Designing a minibinder against achromobactin-binding periplasmic protein

The binder covers a stretch of the target where helices display leucines and other nonpolar side chains, bordered by arginines and polar loops. The target is achromobactin-binding periplasmic protein from Pseudomonadota, and the binder is a 69-residue pair of helices joined by a loop. All structures and binding changes here come from computer prediction, with no laboratory measurement.

Target sequence: MNEYLVSRRRLLRLSLSLLPLGLGRPALAQSLFMPQRVITLFQGATDTAVALGITPAGVVDSWSEKPMYRYLRQALAGVPHVGLETQPSLEDIVLLKPDAIVASRFRHQRLEPLLSQIAPVVMLDEIYQFKKTVQVMGQALQRQAVADQLLQNWQLRVNGLREQLQRKFGGDWPPTVSILDIREDHIRSYLPGSFPGSVLSELGFGWSDASRAQPGVSLKLTNKESIPVVDADIFFIFLRSESPSVQRNYESLIRHPLWQQLRAPRRNQVWVVNGVTWSLSGGILGANMMLDDIARVTGIAGGVS

Starting binder: MESREELEEEMLKLLREFDELYGKEADEYEKENPDDDNPDDYRKFNRRIYEKYRPMFEKIKELFKKLRE

The predicted pose of the binder on its target:
């Protein structure tokens, strides 16, 4: 089944050199050093590297749409893969001869002693804080000006979209929101501190009391009778996958008798959005695509300022 | 006494062995945690890897040190 992957790893074993780690350069050259061979080990780092105008020397597989999300495929065409975010290959990383590795403390803290033997490690504390990822990677990879511009453009876009949403909703501003991830046998409601929740919070949407009270990134709802706990004026919904069981779970939800009793369905404010960018991307490009979805589903002319 | 090439080959072999062992641990973790959405379970998995394979980690670090010499 995966004979290509085995052959690919074998070809990558051909040589190792310690010299490209920046050692042996004059001190002045080191102070101006811009990493040229960057490996990104989590989804948001890969997204952010592309946003910074960096083509990584190696990346991990995407969670879905393998081996890489469609929205990143053109930018990452031909880039080697070093395994999964949860199980990166140290051998493949070494063979790519990186001069910087971008990793997650959550995922890779225990691997850091070995990763740091290979190359300088840029360690991000939280994989969901996409603006922090932009700031840290921009500084560490000598792309501060690009990072600053990305964050400035983000703020301008959020401010503009918030103003348009305020006008659209008028006296109903801010409506409360819930983000529903439909899985095979349950539903997850993302919380204000999650990646997609932080974007909606920044736009000024409200949250149910139950969502504000909960720590973490999501609530697991194991039956449809639990949905009223996260009832809201607006539901943003995505299906975790294209599998028939996820589709059946969604159809069962929208046909459930309690569904018609909820505020968002009664108000015709149930909107289907892109699950990849909302839940899996974790970076500034994905966050901007969330704003595209929000503008689209709310009927706002996105991007016109 | 080992040549640089022999040390490099030894290191790559040990990294490959670690990657295979880590992959098996990750596969087991994924079976037990198909949604991968409990941070405490993932932290326990990471701690287990570090403790179980600490001698291997130290040997890999020594090989890197020798290759720098």
């Amino acid at each position: 089944m995966n004979e290509y992957l085995v052959s690919r790893r074998r070809l990558l074993r051909l040589s190792l050199s310690l010299l490209p780690l920046g050692l042996g350069r004059p001190a002045l050259a080191q102070s101006l050093f811009m990493p040229q061979r960057v490996i990104t080990l989590f989804q948001g780092a890969t997204d952010t590297a592309v946003a910074l105008g960096i083509t990584p020397a190696g990346v991990v597989d995407s969670w879905s749409e393998k081996p890489m999300y469609r929205y990143l495929r053109q930018a990452l065409a031909g880039v080697p893969h070093v395994g999964l975010e949860t199980q990166p290959s140290l051998e493949d990383i070494v063979l790519l001869k990186p001069d910087a590795i971008v990793a997650s403390r959550f995922r890779h803290q225990r691997l850091e002693p070995l990763l740091s033997q290979i190359a300088p490690v840029v360690m991000l504390d939280e994989i969901y804080q996409f603006k922090k990822t932009v700031q840290v990677m921009g500084q560490a990879l000598q792309r501060q000006a690009v990072a600053d511009q990305l964050l400035q453009n983000w703020q301008l876009r959020v401010n503009g979209l918030r103003e348009q949403l305020q006008r659209k909703f008028g006296g109903d501003w801010p409506p409360t929101v819930s983000i529903l991830d439909i899985r095979e046998d349950h539903i997850r409601s993302y919380l204000p501190g999650s990646f997609p929740g932080s974007v909606l919070s920044e736009l000024g949407f409200g949250w149910s009391d139950a969502s504000r009270a909960q720590p973490g990134v999501s609530l697991k709802l194991t039956n449809k009778e639990s949905i009223p706990v996260v009832d809201a004026d607006i539901f943003f919904i995505f299906l975790r996958s294209e599998s028939p069981s996820v589709q059946r779970n969604y159809e069962s939800l929208i046909r459930h008798p309690l569904w018609q009793q909820l505020r968002a369905p009664r108000r015709n404010q149930v909107w289907v959005v892109n699950g990849v960018t909302w839940s899996l991307s974790g970076g500034i490009l994905g966050a901007n695509m969330m704003l595209d979805d929000i503008a689209r589903v709310t009927g706002i002319a996105g991007g016109v300022s | 006494m080992e040549s640089r090439e022999e040390l490099e080959e030894e290191m790559l072999k040990l990294l490959r062995e670690f990657d295979e062992l880590y992959g098996k641990e990750a596969d087991e973790y994924e079976k037990e945690n198909p949604d991968d959405d409990n941070p405490d379970d993932y932290r326990k998995f990471n701690r287990r890897i570090y403790e179980k394979y600490r001698p291997m980690f130290e040997k890999i670090k020594e090989l890197f040190k020798k290759l720098r010499e």

Each mutant is compared with the parent sequence, meaning the best binder up to that point.

1. Y42F with R47D gives a predicted gain. In the binder's second helix, Arg47 sat near the target's Arg110, and Asp47 turns that repulsion into a salt bridge. Phe42 gives up tyrosine's hydrogen bond to the target's Arg107 backbone, but still rests against Phe106 and Arg107 and adds Thr86. The charge reversal is a plausible cause, though neither replacement is tested alone. This becomes the parent sequence.

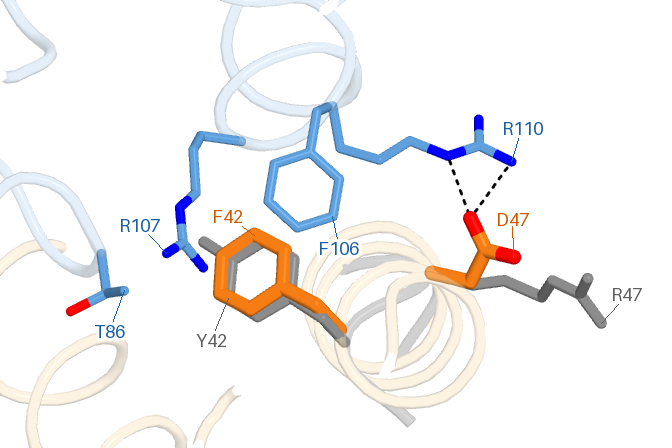
Y42F and R47D beside target Thr86, Phe106, Arg107 and Arg110, with old side chains gray, new ones orange and target residues blue. Each close-up shows one of several predicted models, with close polar atoms joined by dashes; a bond that most other predictions lack is treated as absent in the text.

2. L12M, F18Y and Y22A, all in the first helix, leave predicted affinity about level. Met12 keeps the target's Val94 and Leu95 and adds Glu91. Tyr18 retains target Leu90 but loses Leu111 and Leu114, while Ala22 touches only Gln87. The binder's Phe57 picks up target Leu111 and Pro113, perhaps compensating. The parent sequence stays.

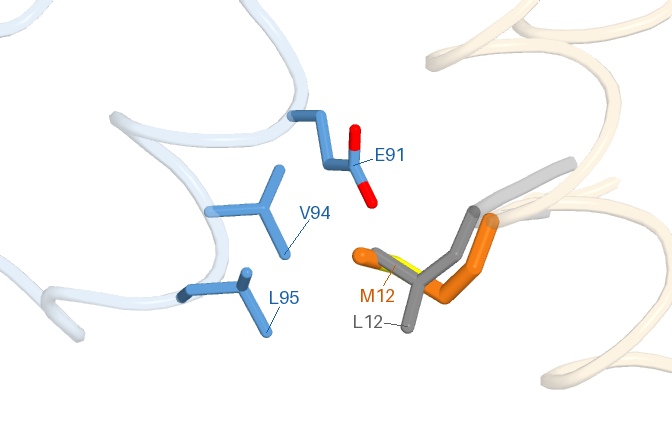
L12M with target Glu91, Val94 and Leu95.

3. With R16L, D35N and F64L, predicted affinity falls sharply. Leu16 cannot keep arginine's salt bridge to target Glu91. In the binder's loop, Asp35 paired with the target's Arg183, Arg188 and Lys220 and hydrogen-bonded to His186, whereas neutral Asn35 merely touches His186. Leu64, in the second helix, trades target Val94 for Leu114. Lost charge pairing and the missing ring could both contribute, and the mutant is dropped.

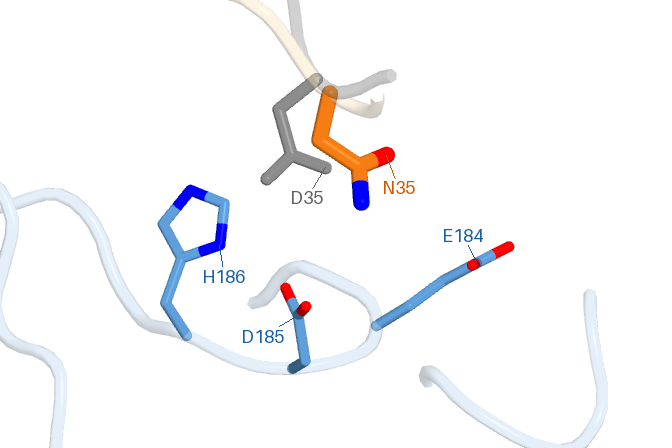
D35N near target Glu184, Asp185 and His186, with the old binder overlaid on the new pose.

4. F18L, Y22K and D36E are computed to be roughly neutral. Leu18 only grazes the target leucines, and Lys22 keeps Gln87 and Leu111 but loses Thr86 and Pro88. Glu36 switches its salt bridge from target Arg107 to Arg183, which the binder's Asp37 also engages as Asp35 lets go. The loop's acids seem able to cover for one another. Nothing is carried forward.

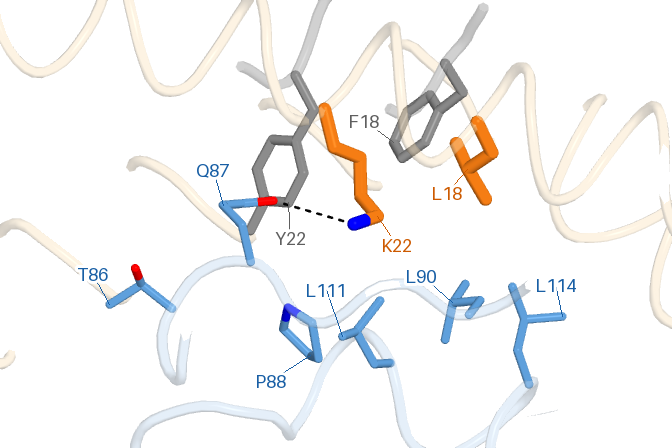
Y22K and F18L among target Thr86, Gln87, Pro88, Leu90, Leu111 and Leu114.

5. The combination R16P, A26T and N46A is predicted to strengthen binding. Thr26, in the first helix, adds target Thr86 to alanine's contact with Gln87. Pro16 forfeits the salt bridge to target Glu91, and Ala46 the hydrogen bond to the Arg107 backbone. Meanwhile the binder's Glu8 and Glu9 form salt bridges with the target's Arg13 and Arg9. Proline, lacking a backbone NH, may reshape the first helix to allow this, but no replacement can be credited individually. This is the new parent sequence.

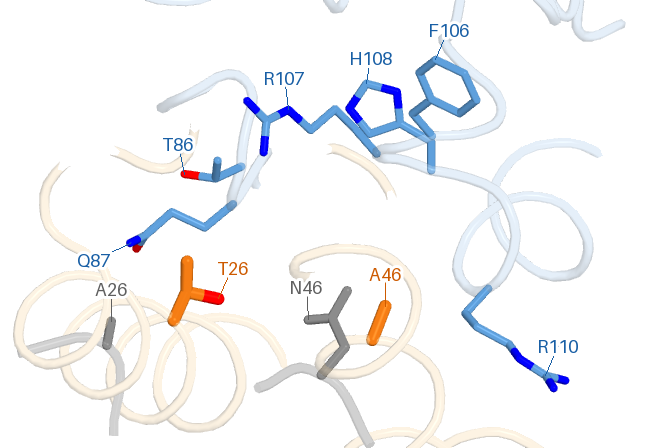
N46A and A26T near target Thr86, Gln87, Phe106, Arg107, His108 and Arg110.

6. E9Q plus A46G makes little predicted difference. Gln9 exchanges salt bridges with target Arg9 and Arg13 for a hydrogen bond to Arg9, so charge here looks dispensable. Gly46, like alanine, hardly reaches target Arg110. The parent sequence is kept.

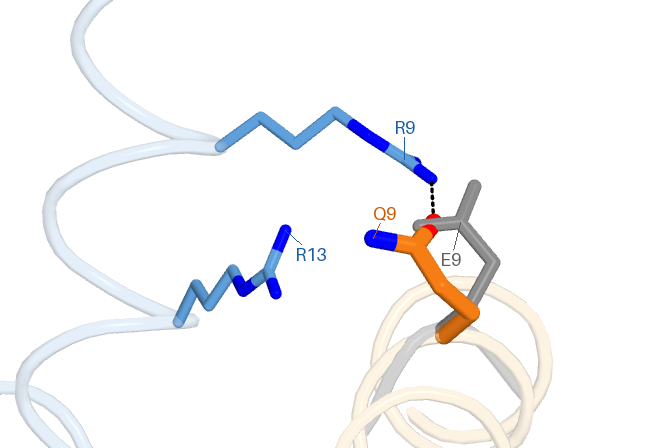
E9Q with target Arg9 and Arg13.

7. L12Q, P16N and F64Y produce a predicted loss. The binder's Leu12 nestled among the target's Arg9, Leu12, Arg13 and Leu16, and polar Gln12 leaves that site. Asn16 gains a hydrogen bond to target Glu91, while Tyr64 loses Leu19 and Val94 and meets Leu23. The pose shifts, and salt bridges from binder Glu8 and Glu9 break. Adding polar groups to nonpolar contacts is a likely cost, and the mutant is set aside.

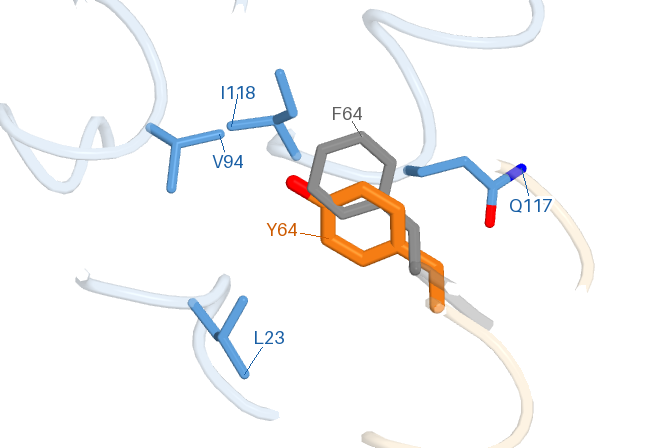
F64Y with target Leu23, Val94, Gln117 and Ile118, the old binder overlaid on the new pose.

8. Predicted affinity holds steady with E5D, D37E and F42V. Either acid at binder position 5 just brushes target Arg13. Glu37 keeps the salt bridge to target Arg183 but not Arg188, and Val42 retains only Phe106. A smaller nonpolar side chain apparently suffices at 42, though the parent sequence remains.

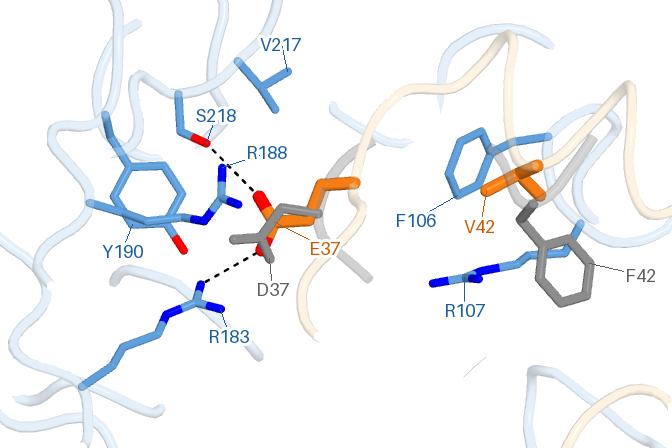
D37E and F42V near target Phe106, Arg107, Arg183, Arg188, Tyr190, Val217 and Ser218.

9. E9N, R43D and K61E bring no clear computed change. Asn9 hydrogen-bonds to target Arg13 in place of the salt bridges. In the second helix, position 43 stays peripheral, and Glu61 loses target Pro113 but keeps Leu114. Neither reversed charge was in a salt bridge with the target, which may explain the tolerance. None is adopted.

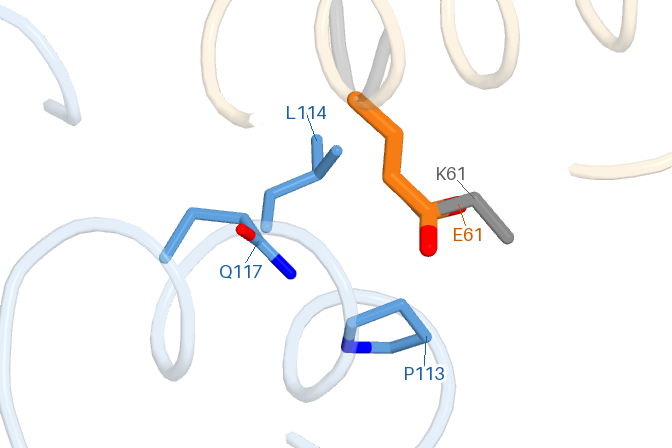
K61E beside target Pro113, Leu114 and Gln117.

10. The mutant D36R, F42Y, L67E is computed to be unfavorable. Arg36 puts a positive charge beside target Arg107, formerly aspartate's salt-bridge partner, although it gains a backbone hydrogen bond there and touches Trp63. The binder's Asp37 turns from target Arg188 to Arg107. Tyr42 keeps the same neighbors, and Glu67 places an acid against target Leu16. Repulsion and misplaced polarity are reasonable suspects, and the parent sequence stands.

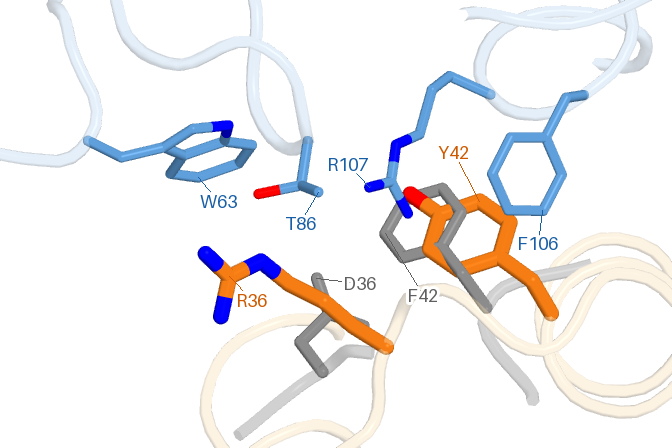
F42Y and D36R with target Trp63, Thr86, Phe106 and Arg107.

11. E8T with D35E is about even in predicted binding. Thr8 still touches target Arg13, without the salt bridge. Glu35 loses the hydrogen bond to target His186 but preserves the bridge to Arg183, suggesting that charge matters more than length here. The parent sequence is unchanged.

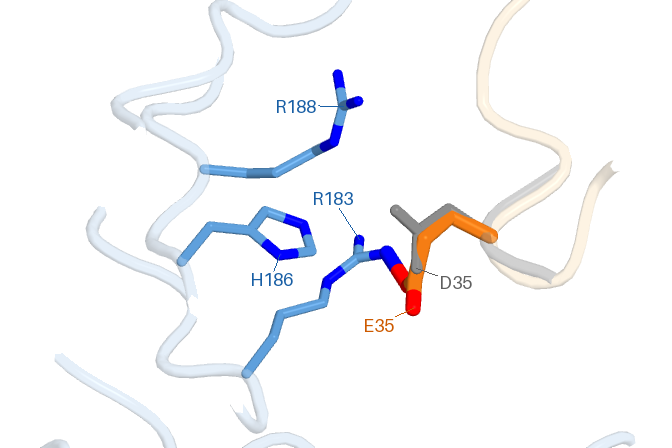
D35E near target Arg183, His186 and Arg188.

12. E8Y, F18M and E30M yield neither a predicted gain nor a loss. Tyr8 trades its salt bridge for wider contact with target Arg13, Leu16 and Ser17, while the binder's Glu5 takes over the pairing with Arg13. Met18 keeps target Leu90 and Leu114, and Met30 gives up a hydrogen bond to Thr86. These exchanges may cancel, and they are not retained.

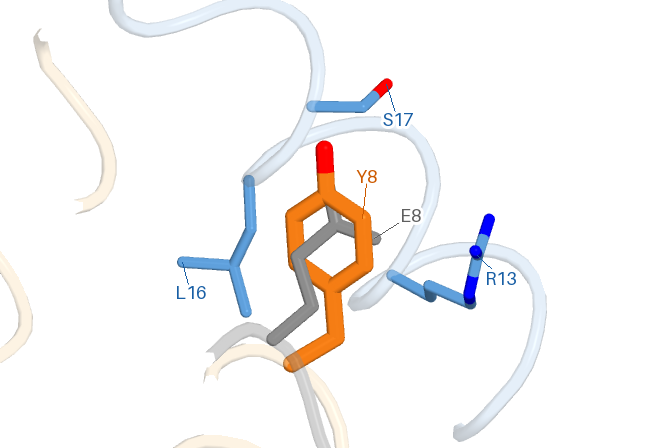
E8Y against target Arg13, Leu16 and Ser17.

13. D35Y, P39M and F42S are predicted to weaken binding. Tyr35 leaves the target's Arg183 and His186 for Trp63 and Arg240. Met39 adds target Tyr128 to its Phe106 contact, while Ser42 exchanges the ring's nonpolar contacts for a hydrogen bond to Arg107. As in mutant 3, removing the acid at 35 accompanies a loss, though serine may share the blame. The mutant is discarded.

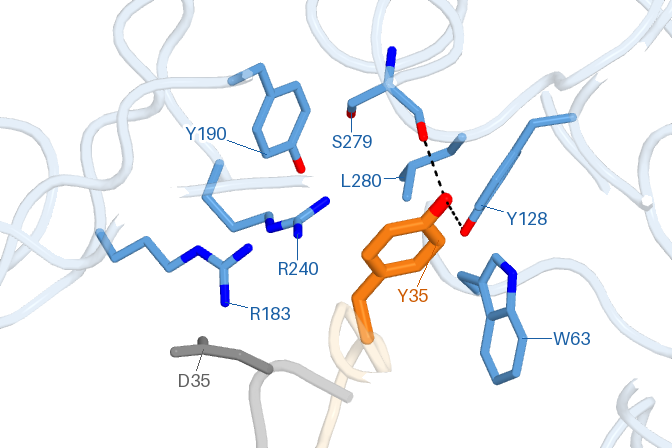
D35Y near target Trp63, Tyr128, Arg183, Tyr190, Arg240, Ser279 and Leu280, with the old binder overlaid on the new pose.

14. Y50W and F64K cause a large predicted loss. Trp50, in the second helix, keeps target Arg110 and adds Pro113. Phe64 lay among the target's Leu19, Val94, Gln117 and Ile118, but Lys64 reaches only Gln117, and the first helix loses salt bridges to target Arg9 and Arg13. A charged side chain is probably a poor match for this nonpolar site, although the tryptophan's effect is not separated. The parent sequence is retained.

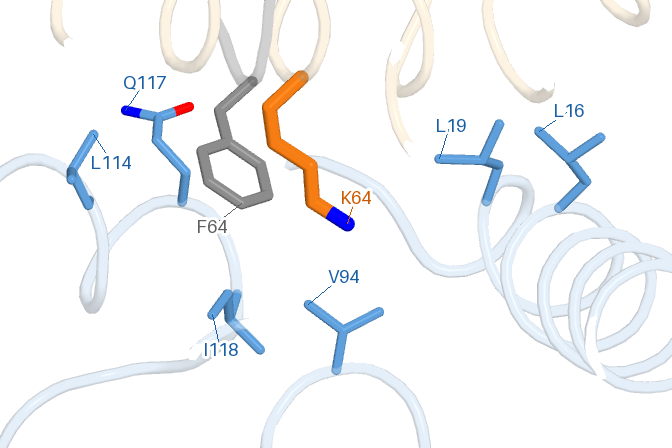
F64K with target Leu16, Leu19, Val94, Leu114, Gln117 and Ile118.

The best design overall is mutant 5, carrying R16P, A26T, Y42F, N46A and R47D. It is predicted to bind far better than the start, with a confidently modelled interface.

Final binder: MESREELEEEMLKLLPEFDELYGKETDEYEKENPDDDNPDDFRKFADRIYEKYRPMFEKIKELFKKLRE

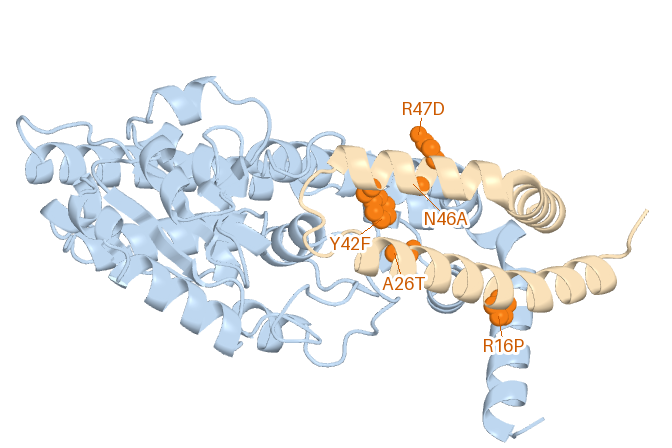
The final complex, with the target pale blue, the binder pale orange and side chains that differ from the start as orange spheres.

The predictions favor nonpolar side chains on the target's leucine-rich helices and acids facing its arginines. Phenylalanine is preferred at binder position 64, near target Val94 and Ile118, since every mutant replacing it fares worse. Binder position 12 suits leucine or methionine, and 42 phenylalanine or valine against target Phe106. Aspartate or glutamate fits binder positions 35 to 37, facing target Arg107, Arg183 and Arg188, while Asp47 complements Arg110. The binder's Pro16, Thr26 and Ala46 are favored as a set, and positions 8, 9, 18 and 22 tolerate variety. The models argue against an uncharged residue at binder position 35, a positive one at 36, and polar side chains at 12, 42 or 64, though each inference rests on replacements made in combination.